The starting design is a 68-residue helical minibinder that lays its first two helices against a MoaD/ThiS family protein from Chloroflexota. All structures and binding outcomes described here come from prediction, and none has been measured.

Target sequence: MAISVKLFMTLVPLSKSKKSNLSVDWFDGITAQHILEAEEFSEQDQEAIAVVINSVQAQPDDPLNDGDEVDLLVNLQGGSARQ

Starting design: SDKTERLILVQKFFSAVDSYYEGKPSFEKRLKAWEYLDEKLSKLSIEDLKKKGESWLEEVYKEIDKLQ

This is the structural model for those sequences.
Amino acid sequence: MAISVKLFMTLVPLSKSKKSNLSVDWFDGITAQHILEAEEFSEQDQEAIAVVINSVQAQPDDPLNDGDEVDLLVNLQGGSARQ
Amino acid sequence: SDKTERLILVQKFFSAVDSYYEGKPSFEKRLKAWEYLDEKLSKLSIEDLKKKGESWLEEVYKEIDKLQ
């Protein structure tokens, strides 16, 4: 029971693991927010991170299912993320 | 921090590509373009990012058009 996570290369230096591809154990209620916290992204950096689930734009607090493919990338709406 | 400063600079380029793509193809194709941009930007230092201008962006636009 795992979630496949890809961090865009521009995010990798900000992460704890320094890995672009992760396998995260699924549990009921897991969200991308949990993954961001596990990788120790700062709150400021998290504002600049967008979440994509199974090639569909999503939110950090959207629930993840077993087998989901998550992409984490630089926020495409730069205005709100510049803070 | 320098890492956060770099991220802010990178967002400028993502914003430029987002503006270029206004009214253009499916989210999946736009995501491919963003993956291309991500790879190009990941190789650049903060100093290099500050030097990149319109001619570099034109090359990026040419490449992402091929992803259509």

On binder helix 1, Leu7, Val10, Gln11 and Phe14 gather around the target's Val74, with Phe14 also reaching target Phe8 and Leu76. Near the start of that helix, Lys3 rests on target Leu14, and Thr4 hydrogen-bonds to target Asp45.

On binder helix 2, Phe27 covers target Val52 and Ser55 through Gln57, while Trp34 lies against target Phe8, Leu73 and Leu76. The binder's Glu35 forms a salt bridge with target Lys6, and its Asp38 hydrogen-bonds to the backbone of target Met9 and Thr10 and to the Thr10 side chain. Each variant is made from, and compared with, the best design so far, called the parent.

## Variant 1: V10W, F14V, D38V

Against the target, V10W with F14V and D38V makes for a far worse predicted binder. No reliable pose emerges. The swaps add bulk beside target Thr10 and Val74, remove the ring lying on target Phe8, and take away the hydrogen-bonding carboxylate of binder Asp38. Any of these could be responsible, and none is kept.

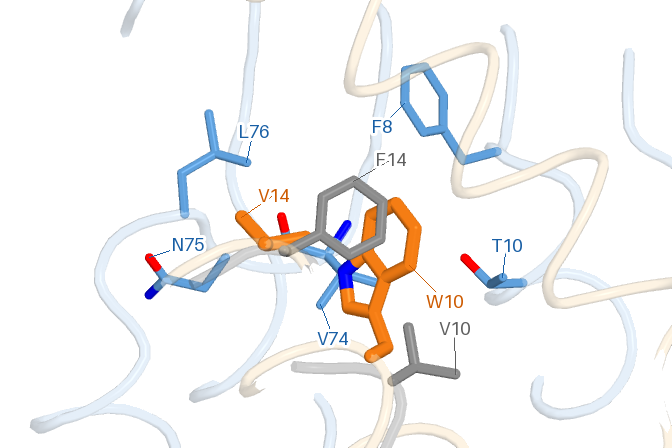
F14V and V10W laid onto the parent's pose, with old side chains gray, new ones orange, and target Phe8, Thr10, Val74 and Leu76 blue. Only one of the repeated predictions is pictured each time, with dashes for its possible hydrogen bonds; a bond that most other predictions lack is treated as absent in the text.

## Variant 2: W34I

What is modeled in this case is W34I, and it appears to enhance binding. Where tryptophan touches target Phe8, Leu73 and Leu76, isoleucine keeps only Leu76, and binder Lys3 and Thr4 lose their hydrogen bonds. However, binder Leu31 now reaches target Phe8 and Val52, which suggests that the smaller side chain lets helix 2 seat more favorably. This variant becomes the parent.

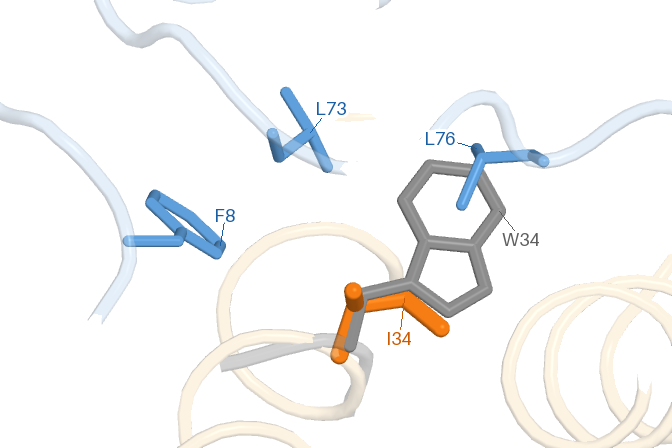
W34I beside target Phe8, Leu73 and Leu76.

## Variant 3: Q11L, D18M

The mutant carries Q11L and D18M; predicted target binding is greatly diminished. Binder Leu11 meets target Val74 and Asn75 but cannot make glutamine's hydrogen bond to the backbone of target Gln77. Target Leu76 also loses cover, since binder Met18 only grazes it and Phe14 comes away. The added hydrophobicity apparently does not repay these losses, and the parent stays.

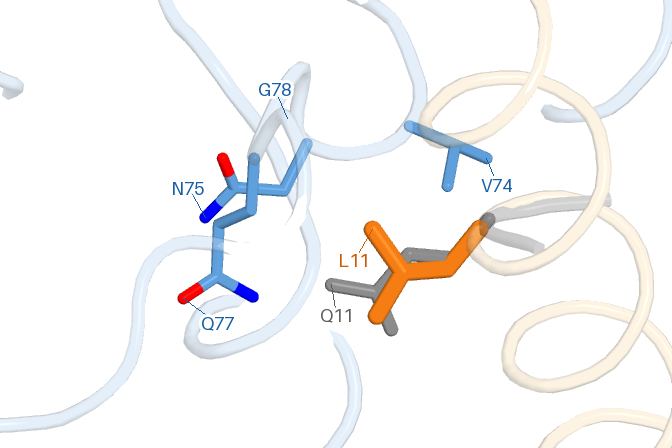
Q11L with target Val74, Asn75, Gln77 and Gly78.

## Variant 4: E35A, D38P

E35A with D38P is predicted to make for a much poorer binder, with no dependable placement on the target. Alanine cannot form the salt bridge to target Lys6. Proline cannot replace the hydrogen bonds to target Met9 and Thr10, and it may also distort binder helix 2. Both swaps are dropped.

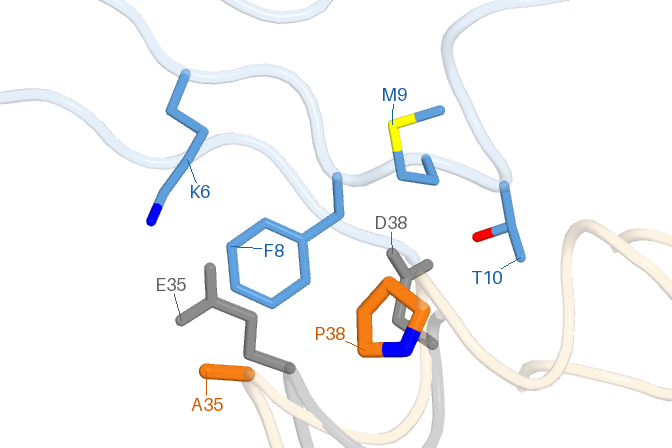
D38P and E35A laid onto the parent's pose, near target Lys6, Phe8, Met9 and Thr10.

## Variant 5: Q11I, F27V, E28I

Modeled here are Q11I, F27V and E28I, which appear to impair binding severely and leave the pose uncertain. In the parent, binder Gln11 bonds to the target backbone, Phe27 spreads over the patch around target Val52, and Glu28 touches target Ser55. Valine probably covers too little of that patch, and all three replacements are beta-branched, a shape that helices tend to disfavor. The parent stands.

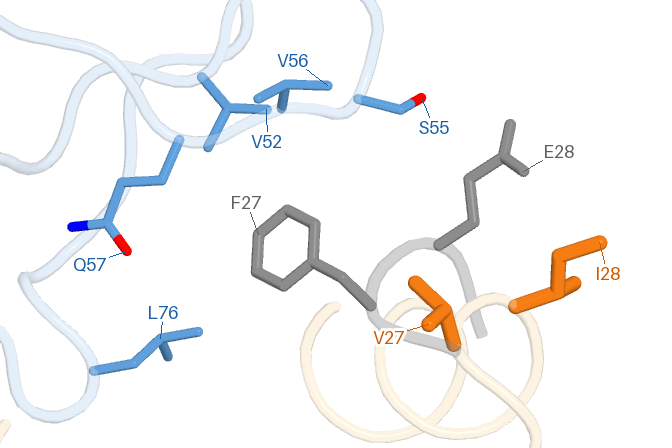
F27V and E28I with target Val52, Ser55, Val56, Gln57 and Leu76.

## Variant 6: S15I, I34S, D38L

This mutant combines S15I, I34S and D38L; computed binding falls sharply. Binder Ser15 only brushes the target in the parent, whereas Ile34 presses on target Leu76 and Asp38 bonds to target Met9 and Thr10. Losing that packing and those bonds seems the likelier cause, though there is no trustworthy pose to confirm it. The swaps are discarded.

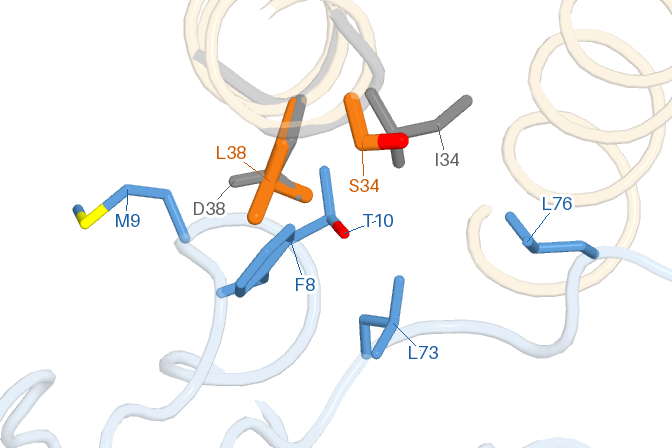
D38L and I34S overlaid on the parent's pose, with target Phe8, Met9, Thr10 and Leu76.

## Variant 7: K3A, K51E, E58K

Against the target, K3A, K51E and E58K make for an essentially unchanged binder in the prediction. Alanine keeps only a trace of lysine's contact with target Leu14, so that packing seems to count for little. Binder positions 51 and 58, on helices 3 and 4, have no lasting target contact before or after. The parent is retained.

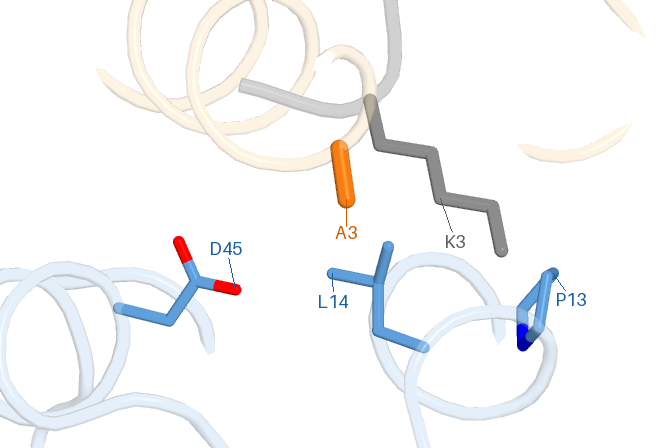
K3A near target Pro13, Leu14 and Asp45.

## Variant 8: L7W, D38I

The modeled pair is L7W and D38I, and it appears to weaken binding greatly, with no settled pose. Binder Leu7 sits against target Leu14 and Asp45, where tryptophan may be too large. Isoleucine also removes the hydrogen bonds at binder position 38, so the cost of tryptophan alone is unknown. Neither swap goes forward.

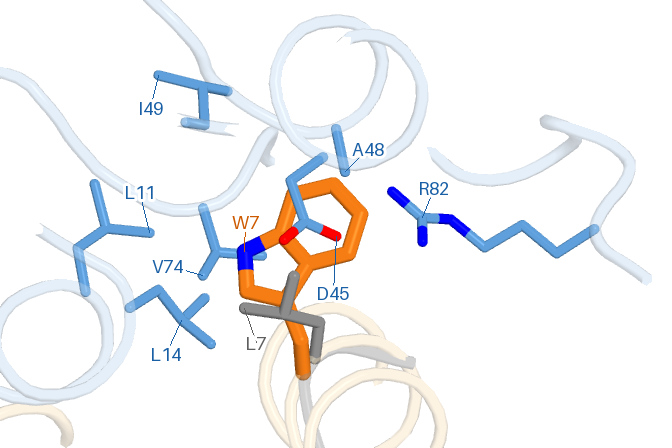
L7W laid onto the parent's pose, among target Leu11, Leu14, Asp45, Ala48 and Val74.

## Variant 9: K3R

The mutant is K3R alone; predicted target binding is preserved at about the parent's level. Arginine keeps the contact with target Leu14, adds a hydrogen bond to its backbone, and forms a salt bridge with target Asp45. Exposed polar contacts compete with water, which may be why these bring no clear gain. The parent keeps Lys3.

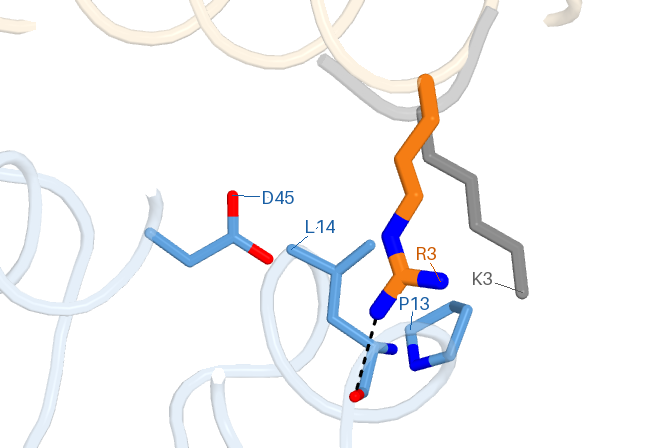
K3R beside target Pro13, Leu14 and Asp45.

## Variant 10: F14L, D38I

F14L with D38I is expected to make for a far weaker binder, and its position on the target is unresolved. Binder Phe14 spans target Leu73, Val74 and Leu76, a surface that leucine may fill less well. Isoleucine at binder position 38 offers no hydrogen-bond partner for target Met9 and Thr10. The two effects cannot be separated, and the parent stays.

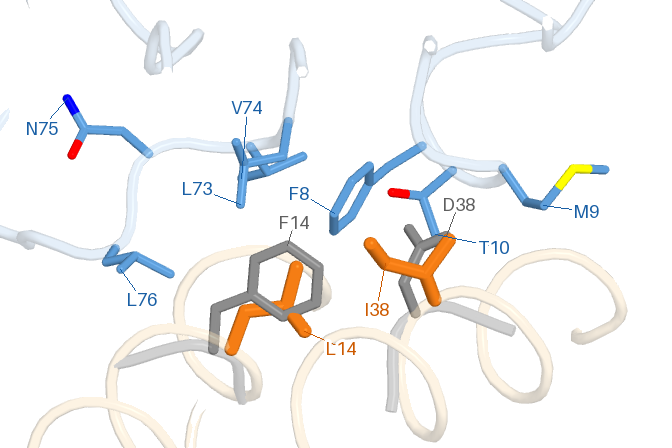
D38I and F14L overlaid on the parent's pose, with target Met9, Thr10, Leu73, Val74 and Leu76.

## Variant 11: D18E, E35W

What is modeled here is D18E with E35W, and it appears to impair binding heavily. Binder Glu18 still touches target Leu76. Binder Trp35 spreads across target Lys6, Leu7, Phe8 and Asp71 but gives up the salt bridge to Lys6. Helix 1 gains some packing, while binder Leu31 leaves target Phe8 and Asp38 loses packing against target Thr10. Broader contact seems a poor trade for the charge pair and the fit of helix 2, and both swaps are dropped.

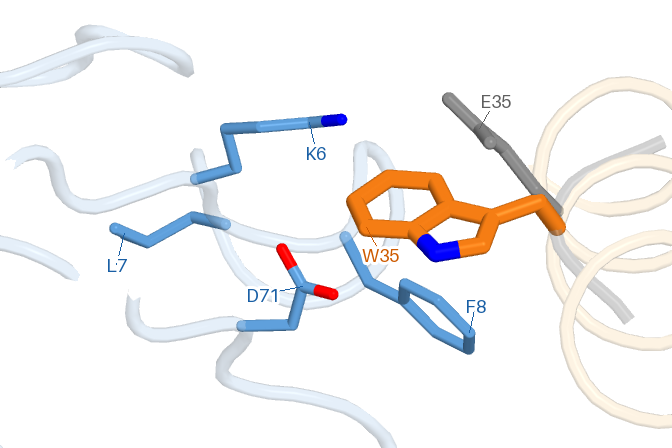
E35W with target Lys6, Leu7, Phe8 and Asp71.

## Variant 12: I34V, E39N, L41R

The mutant has I34V, E39N and L41R; modeled binding is much reduced, and no clear pose forms. Valine shortens the side chain resting on target Leu76. Binder Glu39 and Leu41 only skim target Met9 and Thr10, respectively, so the old contacts hardly explain so large a drop. The parent is unchanged.

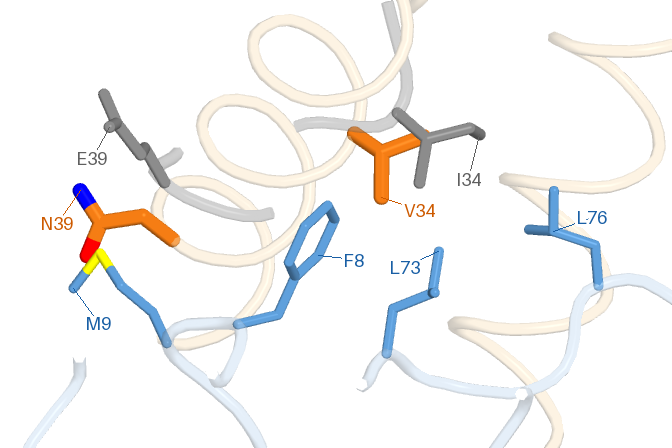
I34V and E39N with target Phe8, Met9, Leu73 and Leu76.

## Variant 13: R6Y, S42A

Against the target, R6Y with S42A makes for a better predicted binder. Binder Arg6 has no consistent partner, but tyrosine lies against target Thr10. Binder Ala42 keeps serine's contact with target Met9 and also reaches Thr10. Enclosing that threonine from both helices plausibly helps, as may alanine's preference for helices. The swaps enter the new parent together.

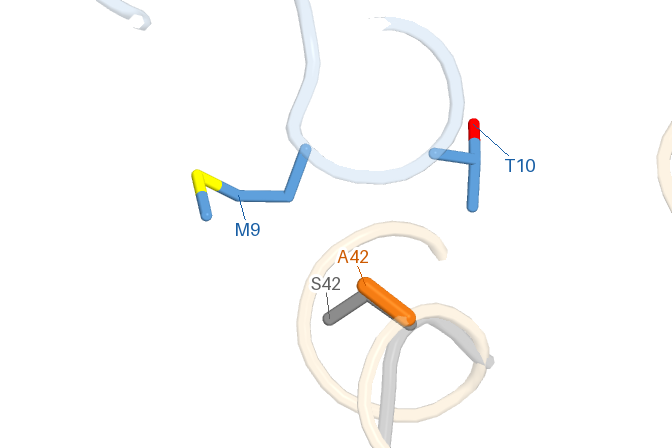
S42A beside target Met9 and Thr10.

## Variant 14: K3R, E28K, E39K

Modeled in this case are K3R, E28K and E39K, and they appear to strengthen binding. Binder Arg3 again adds a salt bridge to target Asp45 and a hydrogen bond to the backbone of target Leu14. Like the glutamates they replace, Lys28 touches target Ser55 and Lys39 grazes target Met9. Since K3R alone makes little difference on an earlier parent, the gain may reflect a more positive binder facing a net acidic target. All three are carried forward.

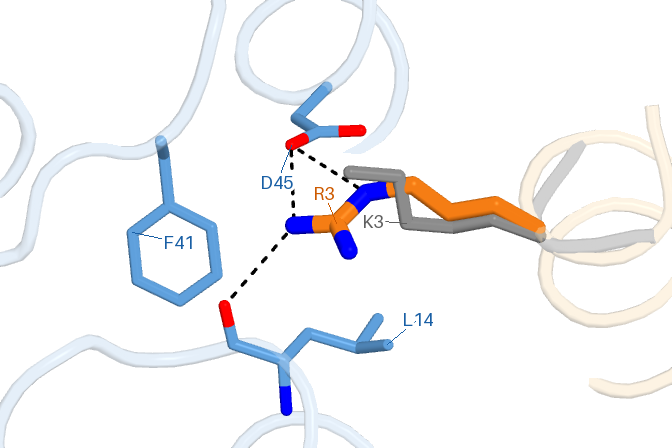
K3R with target Leu14, Phe41 and Asp45.

## Variant 15: F27Y, I34W, D38K

This mutant carries F27Y, I34W and D38K; predicted binding drops steeply, without a credible pose. Tyrosine adds a hydroxyl by the target's Val52 patch, and tryptophan restores the bulk removed in variant 2. Lysine puts a positive charge where aspartate accepts hydrogen bonds from target Met9 and Thr10, a likely mismatch. The parent stands.

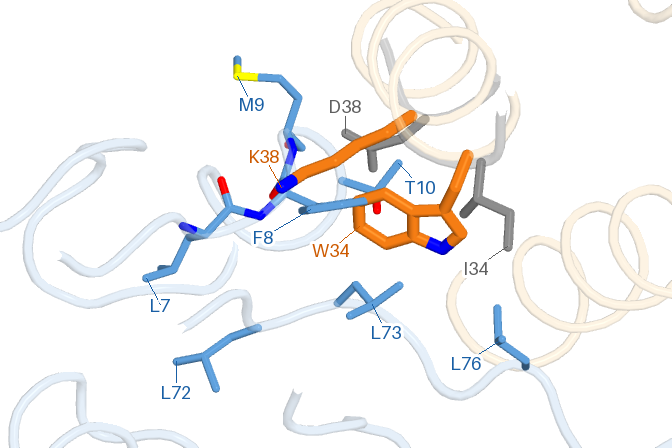
I34W and D38K laid onto the parent's pose, near target Phe8, Met9, Thr10, Leu73 and Leu76.

## Variant 16: P25K, I64F

P25K with I64F is computed to make for a better binder. Neither binder position 25, in a loop, nor 64, on helix 4, holds a target contact before or after. Elsewhere, binder Asp18 gains a salt bridge with target Arg82, which also comes near the like-charged binder Arg30. The effect is presumably indirect, and the contacts do not show how it arises. Both swaps join the parent.

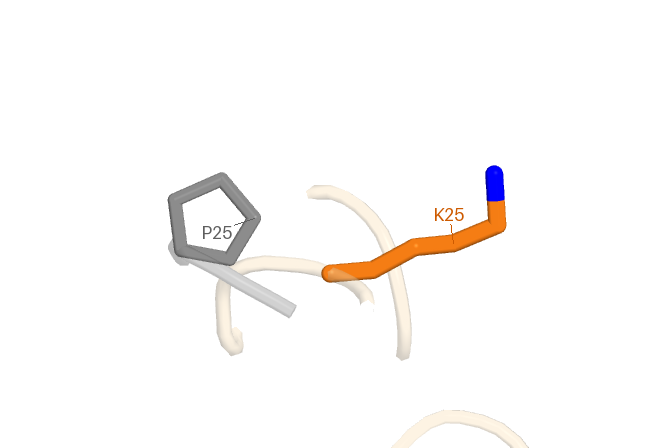
P25K with the old binder laid onto the new pose, and no target residue near enough to draw.

## Variant 17: V10S

The swap modeled here is V10S, and it appears to impair binding. Valine sits against target Thr10 and Val74, whereas serine scarcely reaches Val74. Binder Phe14 and Leu31 both lose target Leu73, and binder Arg3 loses its salt bridge, although Arg3 and Thr4 pick up other contacts. A small polar side chain probably leaves this nonpolar spot underfilled. The parent keeps Val10.

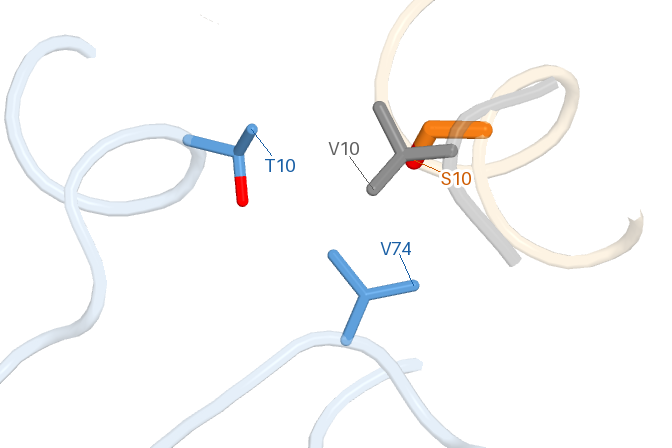
V10S beside target Thr10 and Val74.

## Variant 18: T4Y, V10Q

The mutant pairs T4Y with V10Q; expected target binding is strongly diminished. Binder Tyr4 trades a hydrogen bond to target Gln44 for packing, and Gln10 touches target Thr10 but not Val74. Binder Tyr6, Phe14 and Asp18 also lose contacts with target Thr10, Leu73 and Arg82, respectively. A polar residue at binder position 10 again seems unsuitable, though T4Y may share the cost. Neither is kept.

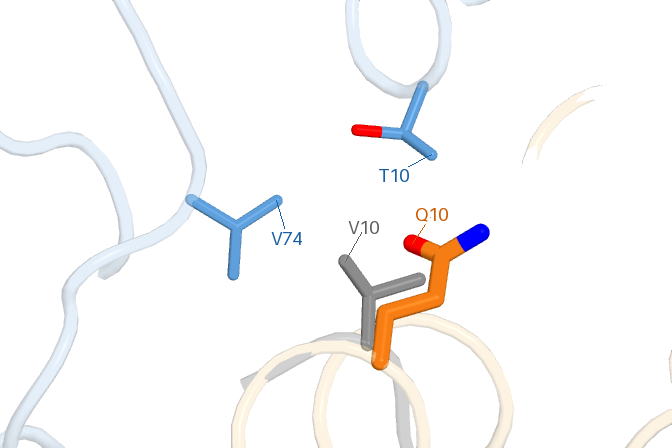
V10Q beside target Thr10 and Val74.

## The resulting design

The best design overall is variant 16, which is predicted to bind far better than the start and has a confidently modeled interface. It carries K3R, R6Y, P25K, E28K, W34I, E39K, S42A and I64F.

Final design: SDRTEYLILVQKFFSAVDSYYEGKKSFKKRLKAIEYLDKKLAKLSIEDLKKKGESWLEEVYKEFDKLQ

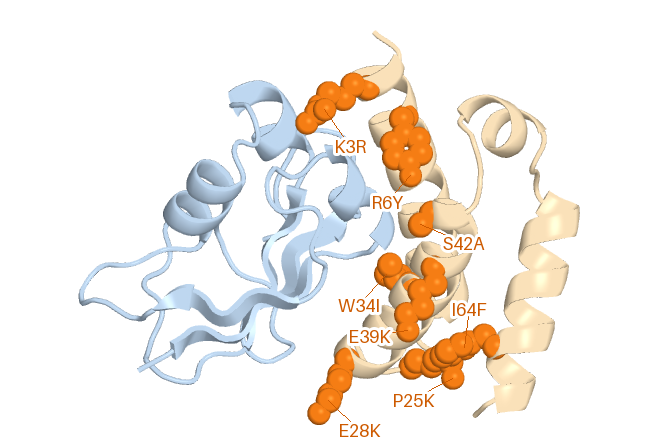
The whole final complex, with the target pale blue, the binder pale orange, and side chains that differ from the start as orange spheres.

## What this target wants

The predictions favor a closely fitted nonpolar face over target Phe8, Val52, Leu73, Val74 and Leu76, supplied by binder Val10, Phe14, Phe27, Leu31 and Ile34, with Leu7 alongside on target Leu14. Single swaps support valine over serine at position 10 and isoleucine over tryptophan at 34. Binder Tyr6 and Ala42 are favored as a pair around target Thr10.

Around that face, they favor specific polar partners: binder Asp38 for target Met9 and Thr10, Glu35 for target Lys6, Gln11 beside target Gln77, and Asp18 and Glu22 near target Arg82. Every variant that replaces Asp38 loses a reliable pose, although each carries other swaps too. Binder Arg3 pairs with target Asp45, but a predicted gain appears only alongside Lys28 and Lys39.

The predictions argue against polar side chains at binder position 10 and a bulky ring at 34. Less directly, since those swaps come in groups, they argue against shrinking Phe14, Phe27 or Ile34, enlarging Leu7 or Val10, and exchanging the polar groups at 11, 35 and 38 for hydrophobic ones.